# Mutating an 80-residue minibinder against a PhzF family protein

The target is a PhzF family phenazine biosynthesis protein from an Acidobacteriota bacterium.

Target sequence: MPFTILPLRGLEAMRRLNINHPKATEYLNTTGGKFFFSVCRETVDPNARLHARMLFYNGEDPATGSASGCAAAWMVQHGVAQPDERVMIEQGIEMKRPSRIFVRASRTNDRVVNVRVGGNVVEVLRGELFF

Starting binder: GVRIEFQIYELLFESARQYAIRLDASDDPEPVIVVVPGDYSRDELLAIARALGEELARGRLRRQSDVSLSDDNELTYRYN

Structure prediction before any mutation:
């Protein structure tokens, strides 16, 4: 799913985002149905490189891994992160469901390549099978 | 026979429910990791793990080079 990175000035602007964005939604629908991933460089967690919000028609996504990949590329393109630098994006804070998303991207000949997105997992089951 | 060990993990960095299933075959030192999107019950996850284990035991399950799982429980996707 394609995401448009929307950079804002800071946390105050991020907190004022309207969950319903009819003009932005209308524009994206005319240009291919993209979604906004709103980011700013002011963060709540000092270990984060970006603060992010993903707002859509009837809500907000607290953790958007695919959009964070687009943000990794954006950060490398704009010098917010170095190529191959692993950085953390914080998301879901305004919803009180904080998530940490780790991203990294490489650059070759002015193109961003090899985008990696990751995060923590928790084991919920294990077992053994014999065939 | 072939013995398959599996572990199932829930991803904590995606809001949509997703799981990673790690499978280790007794005759292969390299694990296979499969990401399954969806909201599954415990019994459904076990059934998926059994089905994947059977495919691995029969040599029909291919490794995904775009997913890795670290020893400290971090999952990473690679995009090419």
């Amino acid at each position: 799913m394609p995401f448009t990175i929307l950079p804002l000035r800071g946390l105050e602007a991020m907190r004022r985002l309207n969950i319903n964005h009819p003009k932005a939604t209308e524009y994206l629908n005319t240009t291919g149905g993209k979604f906004f991933f709103s980011v700013c460089r002011e963060t709540v967690d000092p270990n984060a490189r970006l603060h992010a919000r993903m707002l859509f028609y009837n809500g907000e996504d607290p953790a958007t891994g695919s959009a964070s990949g687009c943000a990794a590329a954006w950060m490398v393109q704009h010098g917010v992160a170095q190529p191959d630098e692993r950085v953390m994006i914080e998301q879901g804070i305004e919803m009180k469901r904080p998530s940490r998303i780790f991203v990294r991207a490489s650059r070759t000949n002015d193109r961003v390549v090899n985008v990696r997105v990751g995060g923590n997992v928790v084991e919920v089951l294990r077992g053994e099978l014999f065939f | 026979g072939v013995r398959i060990e599996f572990q199932i993990y829930e991803l904590l960095f995606e809001s949509a429910r997703q799981y990673a299933i790690r499978l280790d075959a007794s005759d292969d030192p390299e694990p296979v990791i499969v990401v399954v999107p969806g909201d599954y019950s415990r019994d459904e996850l076990l059934a998926i793990a059994r089905a994947l284990g059977e495919e691995l035991a029969r040599g029909r399950l291919r490794r995904q080079s775009d997913v890795s799982l670290s020893d400290d429980n971090e999952l990473t996707y690679r995009y090419n």

Nothing here is measured in a lab: both the structures and the effects of the mutations are computed predictions.

## Round 1: Gln7Asp

Gln7, in the binder's first strand, lies against target Glu123 and Arg126. The Gln7Asp variant is predicted to bind about as well as the parent sequence, meaning the best design so far, and is not kept. The aspartate forms a salt bridge with target Arg126 but also sits near the negative Glu123, so attraction and repulsion may cancel.

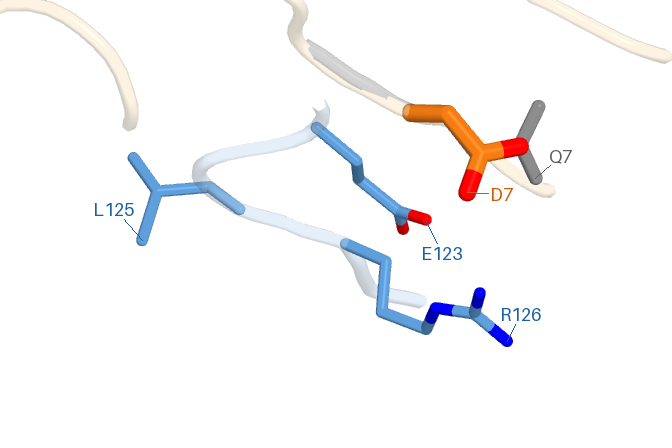
Gln7Asp, with the old side chain in gray, the new one in orange, and target Glu123, Leu125 and Arg126 in blue. Only one of the repeated predictions is pictured each time, with dashes for its possible hydrogen bonds; the text goes by what most predictions agree on, which may be fewer bonds.

## Round 2: Glu5Thr

On the same binder strand, Glu5 sits close to another acid, target Glu128. The computed verdict on Glu5Thr is neutral for binding, so Glu5 stays. Threonine touches Glu128 without the charge conflict, and binder Arg78 is no longer close to target Arg116. Apparently these like-charge pairings cost little.

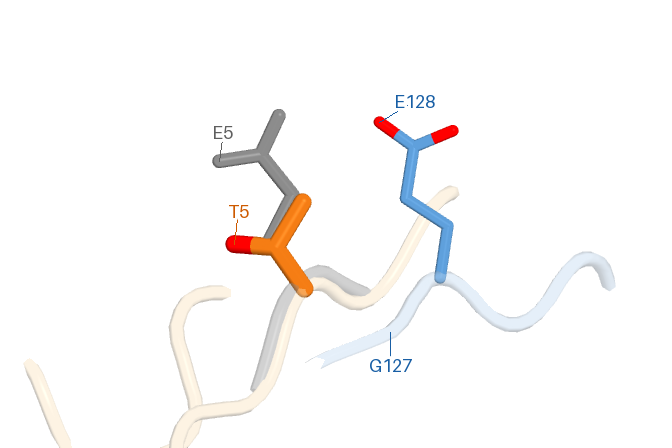
Glu5Thr beside target Gly127 and Glu128.

## Round 3: Arg50Lys

Arg50, in the binder's first helix, rests against target Leu129. With Arg50Lys, the modelled association seems to hold, and the parent sequence is unchanged. Lysine reaches the same leucine, probably because both side chains offer a long hydrocarbon stem.

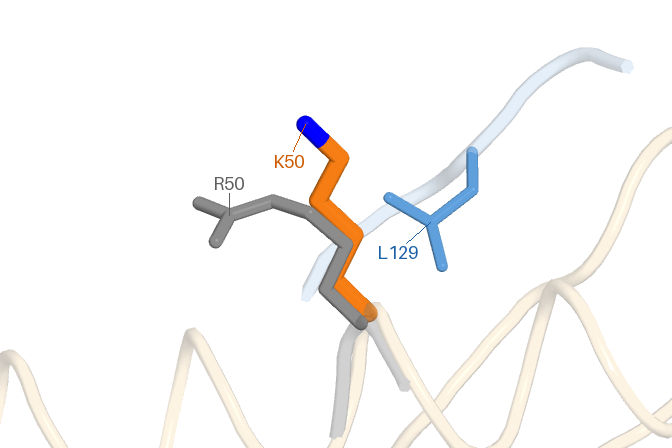
Arg50Lys beside target Leu129.

## Round 4: Val2Met

Val2, at the start of the binder's first strand, shares a backbone hydrogen bond with target Phe131. Put simply, Val2Met is expected to leave the binder sticking much as before, and it is not carried forward. Methionine keeps the bond, which involves no side-chain atoms.

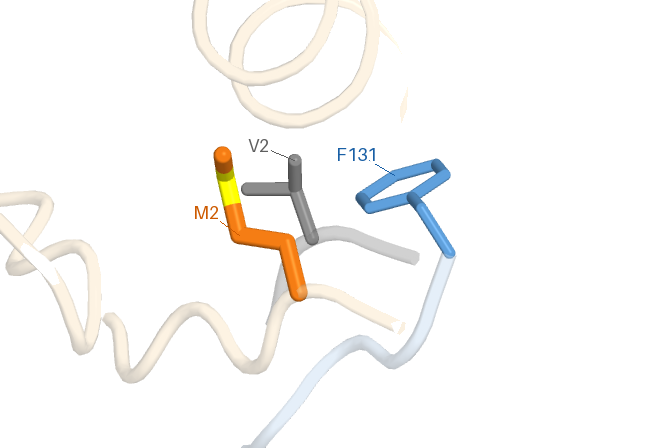
Val2Met next to target Phe131.

## Round 5: Arg3Tyr

Binder Arg3 forms a salt bridge with target Glu128 and leans on target Phe130. Going by the prediction, Arg3Tyr may well bind as tightly as the parent sequence, which stays in place. Tyrosine retains the Phe130 contact and gives up the salt bridge, suggesting that this charge pair is dispensable.

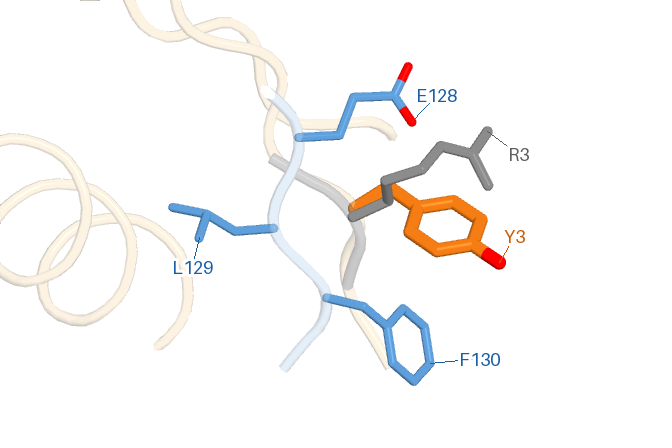
Arg3Tyr with target Glu128, Leu129 and Phe130.

## Round 6: Asn73Ser

Asn73, in the binder's fifth strand, pairs through its backbone with target Val121. For Asn73Ser, predicted binding is essentially no different, so Asn73 stays. Serine makes the same hydrogen bond, and the choice between these polar side chains seems unimportant.

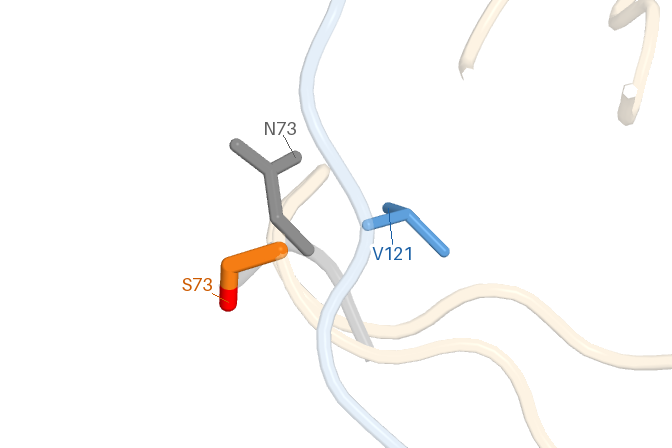
Asn73Ser next to target Val121.

## Round 7: Glu14Trp

Glu14, in the loop after the binder's first strand, hydrogen-bonds to the backbone of target Gly65. Glu14Trp comes out neutral for predicted binding and is set aside. Tryptophan lies against target Gly65 and Ser66, while binder Glu5 gains contact with target Glu128. The added surface contact may simply offset the lost hydrogen bond.

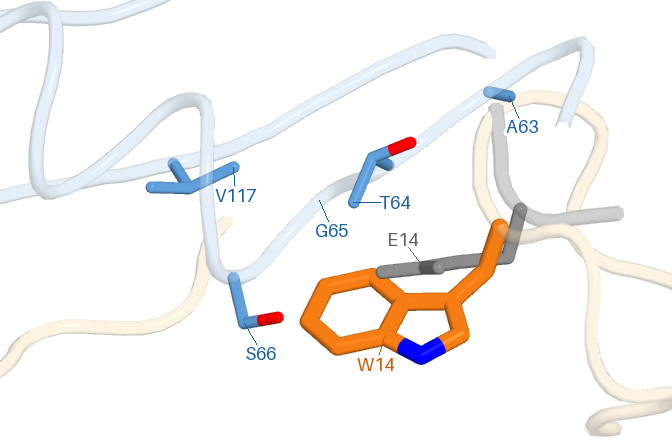
Glu14Trp among target Ala63, Thr64, Gly65, Ser66 and Val117.

## Round 8: Glu74Ile

Glu74, in the binder's fifth strand, forms a salt bridge with target Arg86 and touches target Gly119. With Glu74Ile, the modelled association seems to improve, and this variant becomes the parent sequence.

Isoleucine loses the salt bridge but nestles against target Phe102, Gly119 and Asn120. The binder's loop adjusts too. Its Phe13 gains a backbone hydrogen bond with target Gly65. Its Glu14 now rests on that glycine and hydrogen-bonds to the backbone of target Ser66 instead, while its Ser15 loses a backbone bond with target Ala63.

A likely explanation is that covering the Phe102 ring with a nonpolar side chain is worth more than the charge pair. Beta-branched residues also suit strands, and the loop rearrangement may contribute.

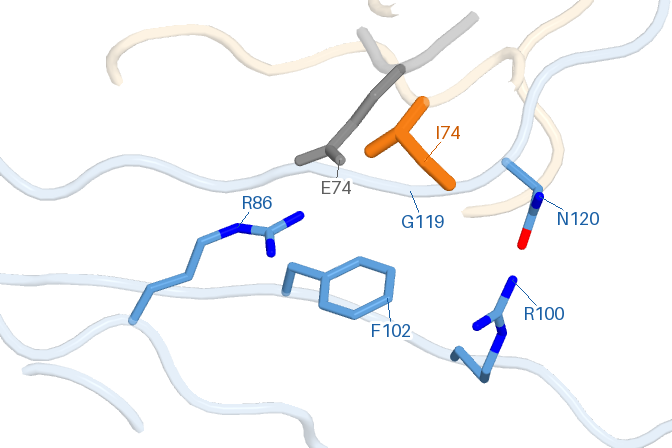
Glu74Ile with target Arg86, Arg100, Phe102, Gly119 and Asn120.

## Round 9: Phe13Arg

Besides its backbone bond to target Gly65, binder Phe13 covers target Val117, Gly118 and Gly119. Phe13Arg is predicted to make the binder stick far less tightly, so Phe13 stays.

Arginine only grazes target Ala63, Gly65, Arg100 and Val117. Its neighbors suffer as well: binder Leu12 loses contact with target Val121, and binder Glu14 loses its hold on target Gly65 and Ser66. Glycines have no side chains, so they probably leave a flat floor that suits an aromatic ring. A flexible, charged arginine would fill that space poorly and be costly to bury.

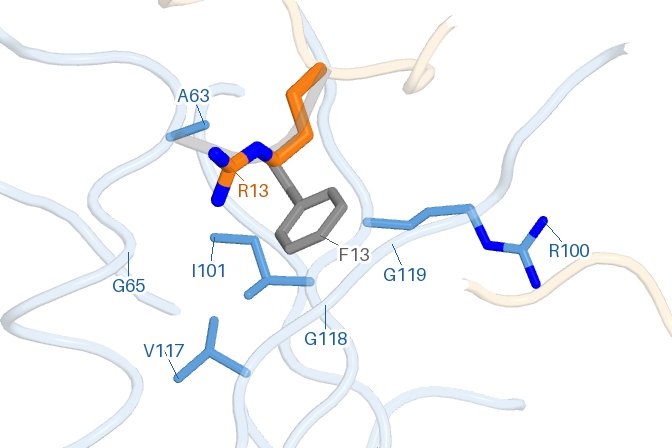
Phe13Arg among target Ala63, Gly65, Arg100, Val117, Gly118 and Gly119.

## Round 10: Tyr77Met

Tyr77, in the binder's fifth strand, makes a backbone hydrogen bond with target Val117. As computed, Tyr77Met may well bind more tightly than the parent sequence, and it is carried forward alongside Glu74Ile.

Methionine keeps the same bond, and binder Glu14 gains a close contact with target Ser66. Perhaps the slimmer side chain lets its surroundings settle, but the contacts do not clearly explain the gain.

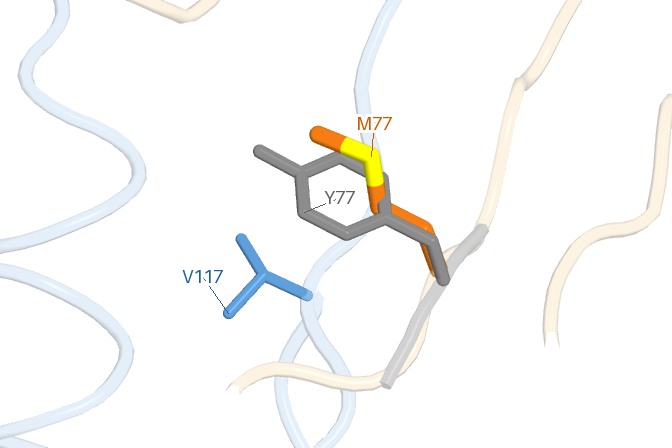
Tyr77Met beside target Val117.

## Round 11: Val2Ile

Binder Val2 still pairs with the backbone of target Phe131. The Val2Ile variant is predicted to bind much like the new parent sequence and is not kept. Isoleucine preserves the pairing, as methionine does, which again suggests a position that works through its main chain.

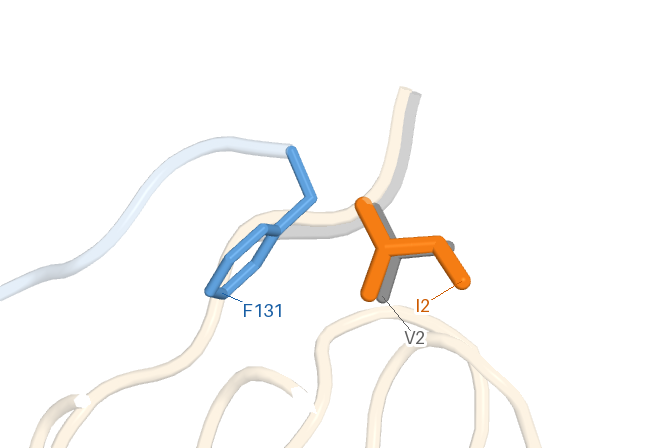
Val2Ile next to target Phe131.

## Round 12: Ile8Val

Ile8, in the binder's first strand, both presses against target Val124 and Leu125 and hydrogen-bonds with them through the backbone. The computed verdict on Ile8Val is neutral, so Ile8 stays. Valine maintains all of these interactions, and being nonpolar and beta-branched too, it seems large enough for the job.

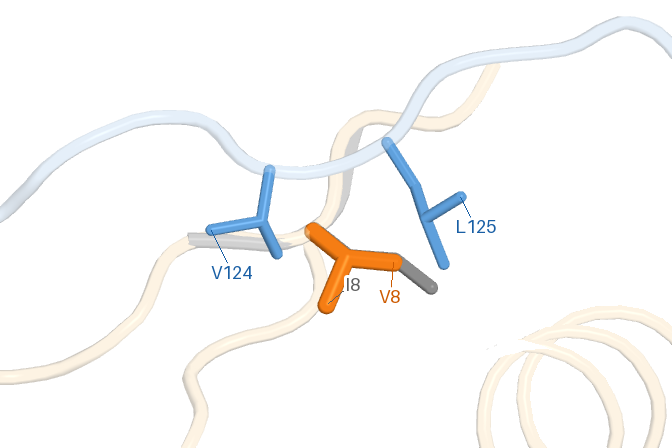
Ile8Val with target Val124 and Leu125.

## Round 13: Gln7Arg

Binder Gln7 still lies against target Glu123 and Arg126. With Gln7Arg, the predicted association seems to hold, and the parent sequence remains. The new arginine touches target Arg126 despite their shared positive charge. Since neither aspartate nor arginine makes a clear difference, this site appears to have little charge preference.

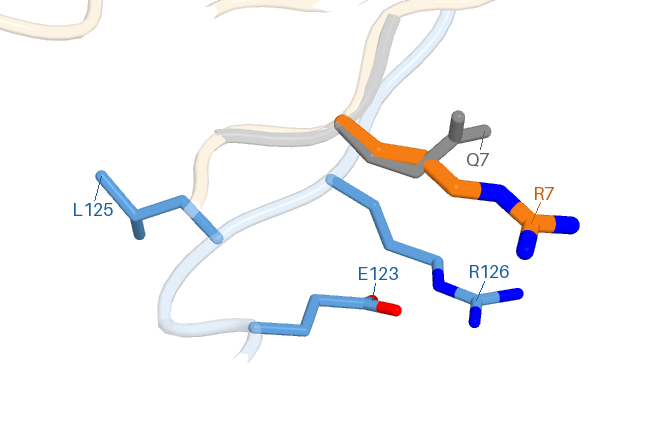
Gln7Arg with target Glu123, Leu125 and Arg126.

## Round 14: Glu10Lys

Glu10, late in the binder's first strand, shares a backbone hydrogen bond with target Val122. In plain terms, Glu10Lys is expected to make the binder stick less tightly, and it is dropped.

Lysine keeps the bond, but contacts shift elsewhere. Binder Glu14 stops resting on target Gly65 and Ser66, binder Tyr19 leaves target Val124, and binder Ser15 regains its backbone bond with target Ala63. The charge reversal may act indirectly by unsettling the nearby loop.

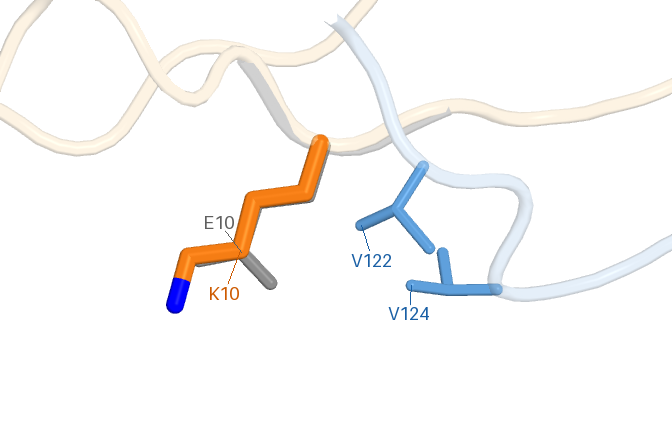
Glu10Lys beside target Val122 and Val124.

## Round 15: Arg17Pro

Arg17 sits in a binder loop and has no lasting contact with the target. Taken alone, Arg17Pro may well match the parent sequence in predicted binding, and it is not adopted. Proline likewise stays clear of the target. Binder Tyr19 loses its contact with target Val124, which suggests that this loss alone does not explain the Glu10Lys result.

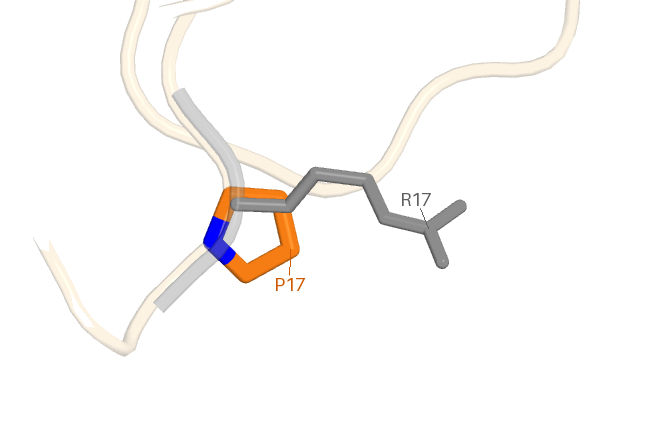
Arg17Pro, with no target residue near enough to draw.

## Round 16: Arg42His

Arg42, in the binder's first helix, leans on target Leu125. For Arg42His, modelled binding is about the same, so Arg42 stays. Histidine meets the same leucine, so the contact probably needs neither arginine's length nor its full charge.

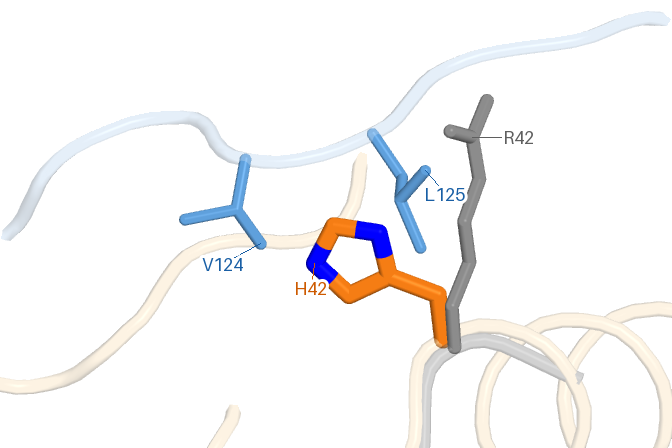
Arg42His near target Val124 and Leu125.

## Round 17: Leu11Ile

Leu11 ends the binder's first strand and touches target Val121. Leu11Ile is neutral for predicted binding and is not kept. Isoleucine holds the Val121 contact, presumably because it offers similar nonpolar bulk. Binder Tyr19 again parts from target Val124 with no evident cost.

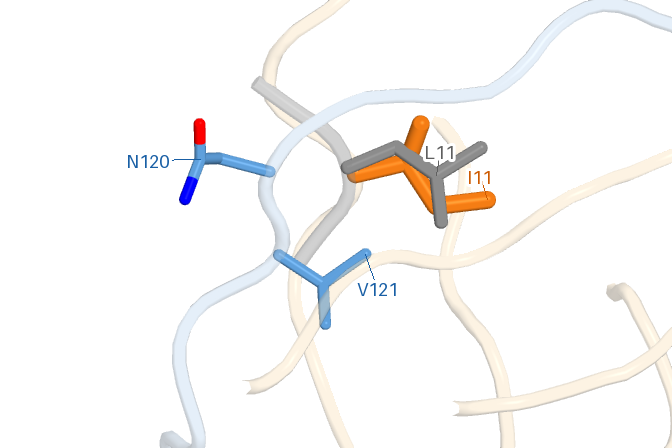
Leu11Ile beside target Asn120 and Val121.

## The final design: Glu74Ile/Tyr77Met

The best design overall is Glu74Ile/Tyr77Met. It is predicted to bind far better than the starting binder, and its interface is modelled with confidence.

Final binder: GVRIEFQIYELLFESARQYAIRLDASDDPEPVIVVVPGDYSRDELLAIARALGEELARGRLRRQSDVSLSDDNILTMRYN

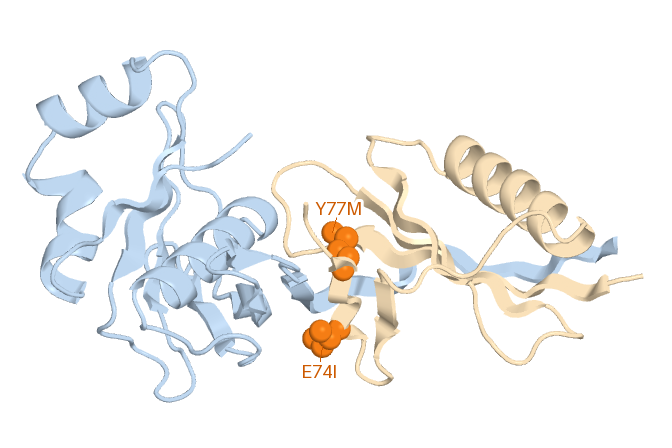
The final complex, with the target in pale blue, the binder in pale orange and the Glu74Ile/Tyr77Met side chains as orange spheres.

## What this target wants from a binder

The predictions favor a binder that pairs backbone to backbone with the target's C-terminal stretch. Binder residues 2 to 12 run along target Phe131 to Asn120, and binder residues 73 to 79 along target Val121 to Val115. Nonpolar and aromatic binder side chains, including Ile4, Phe6, Ile8, Tyr9, Leu11 and Leu12, line this pairing, while the first helix covers target Leu125, Leu129 and Phe131. Similar nonpolar residues are tolerated at binder positions 8 and 11.

The clearest side-chain preferences lie around target Val117 to Gly119 and Phe102. Here the predictions favor phenylalanine over arginine at binder position 13, isoleucine over a salt-bridging glutamate at 74, and, for less obvious reasons, methionine over tyrosine at 77.

The substitutions to avoid are arginine at binder position 13 and lysine at 10, both of which weaken predicted binding and cost the loop contacts with target Gly65 and Ser66. The charge changes tried at binder positions 3, 5, 7 and 14 bring no clear predicted benefit, and neither do the swaps at 2, 17, 42, 50 and 73.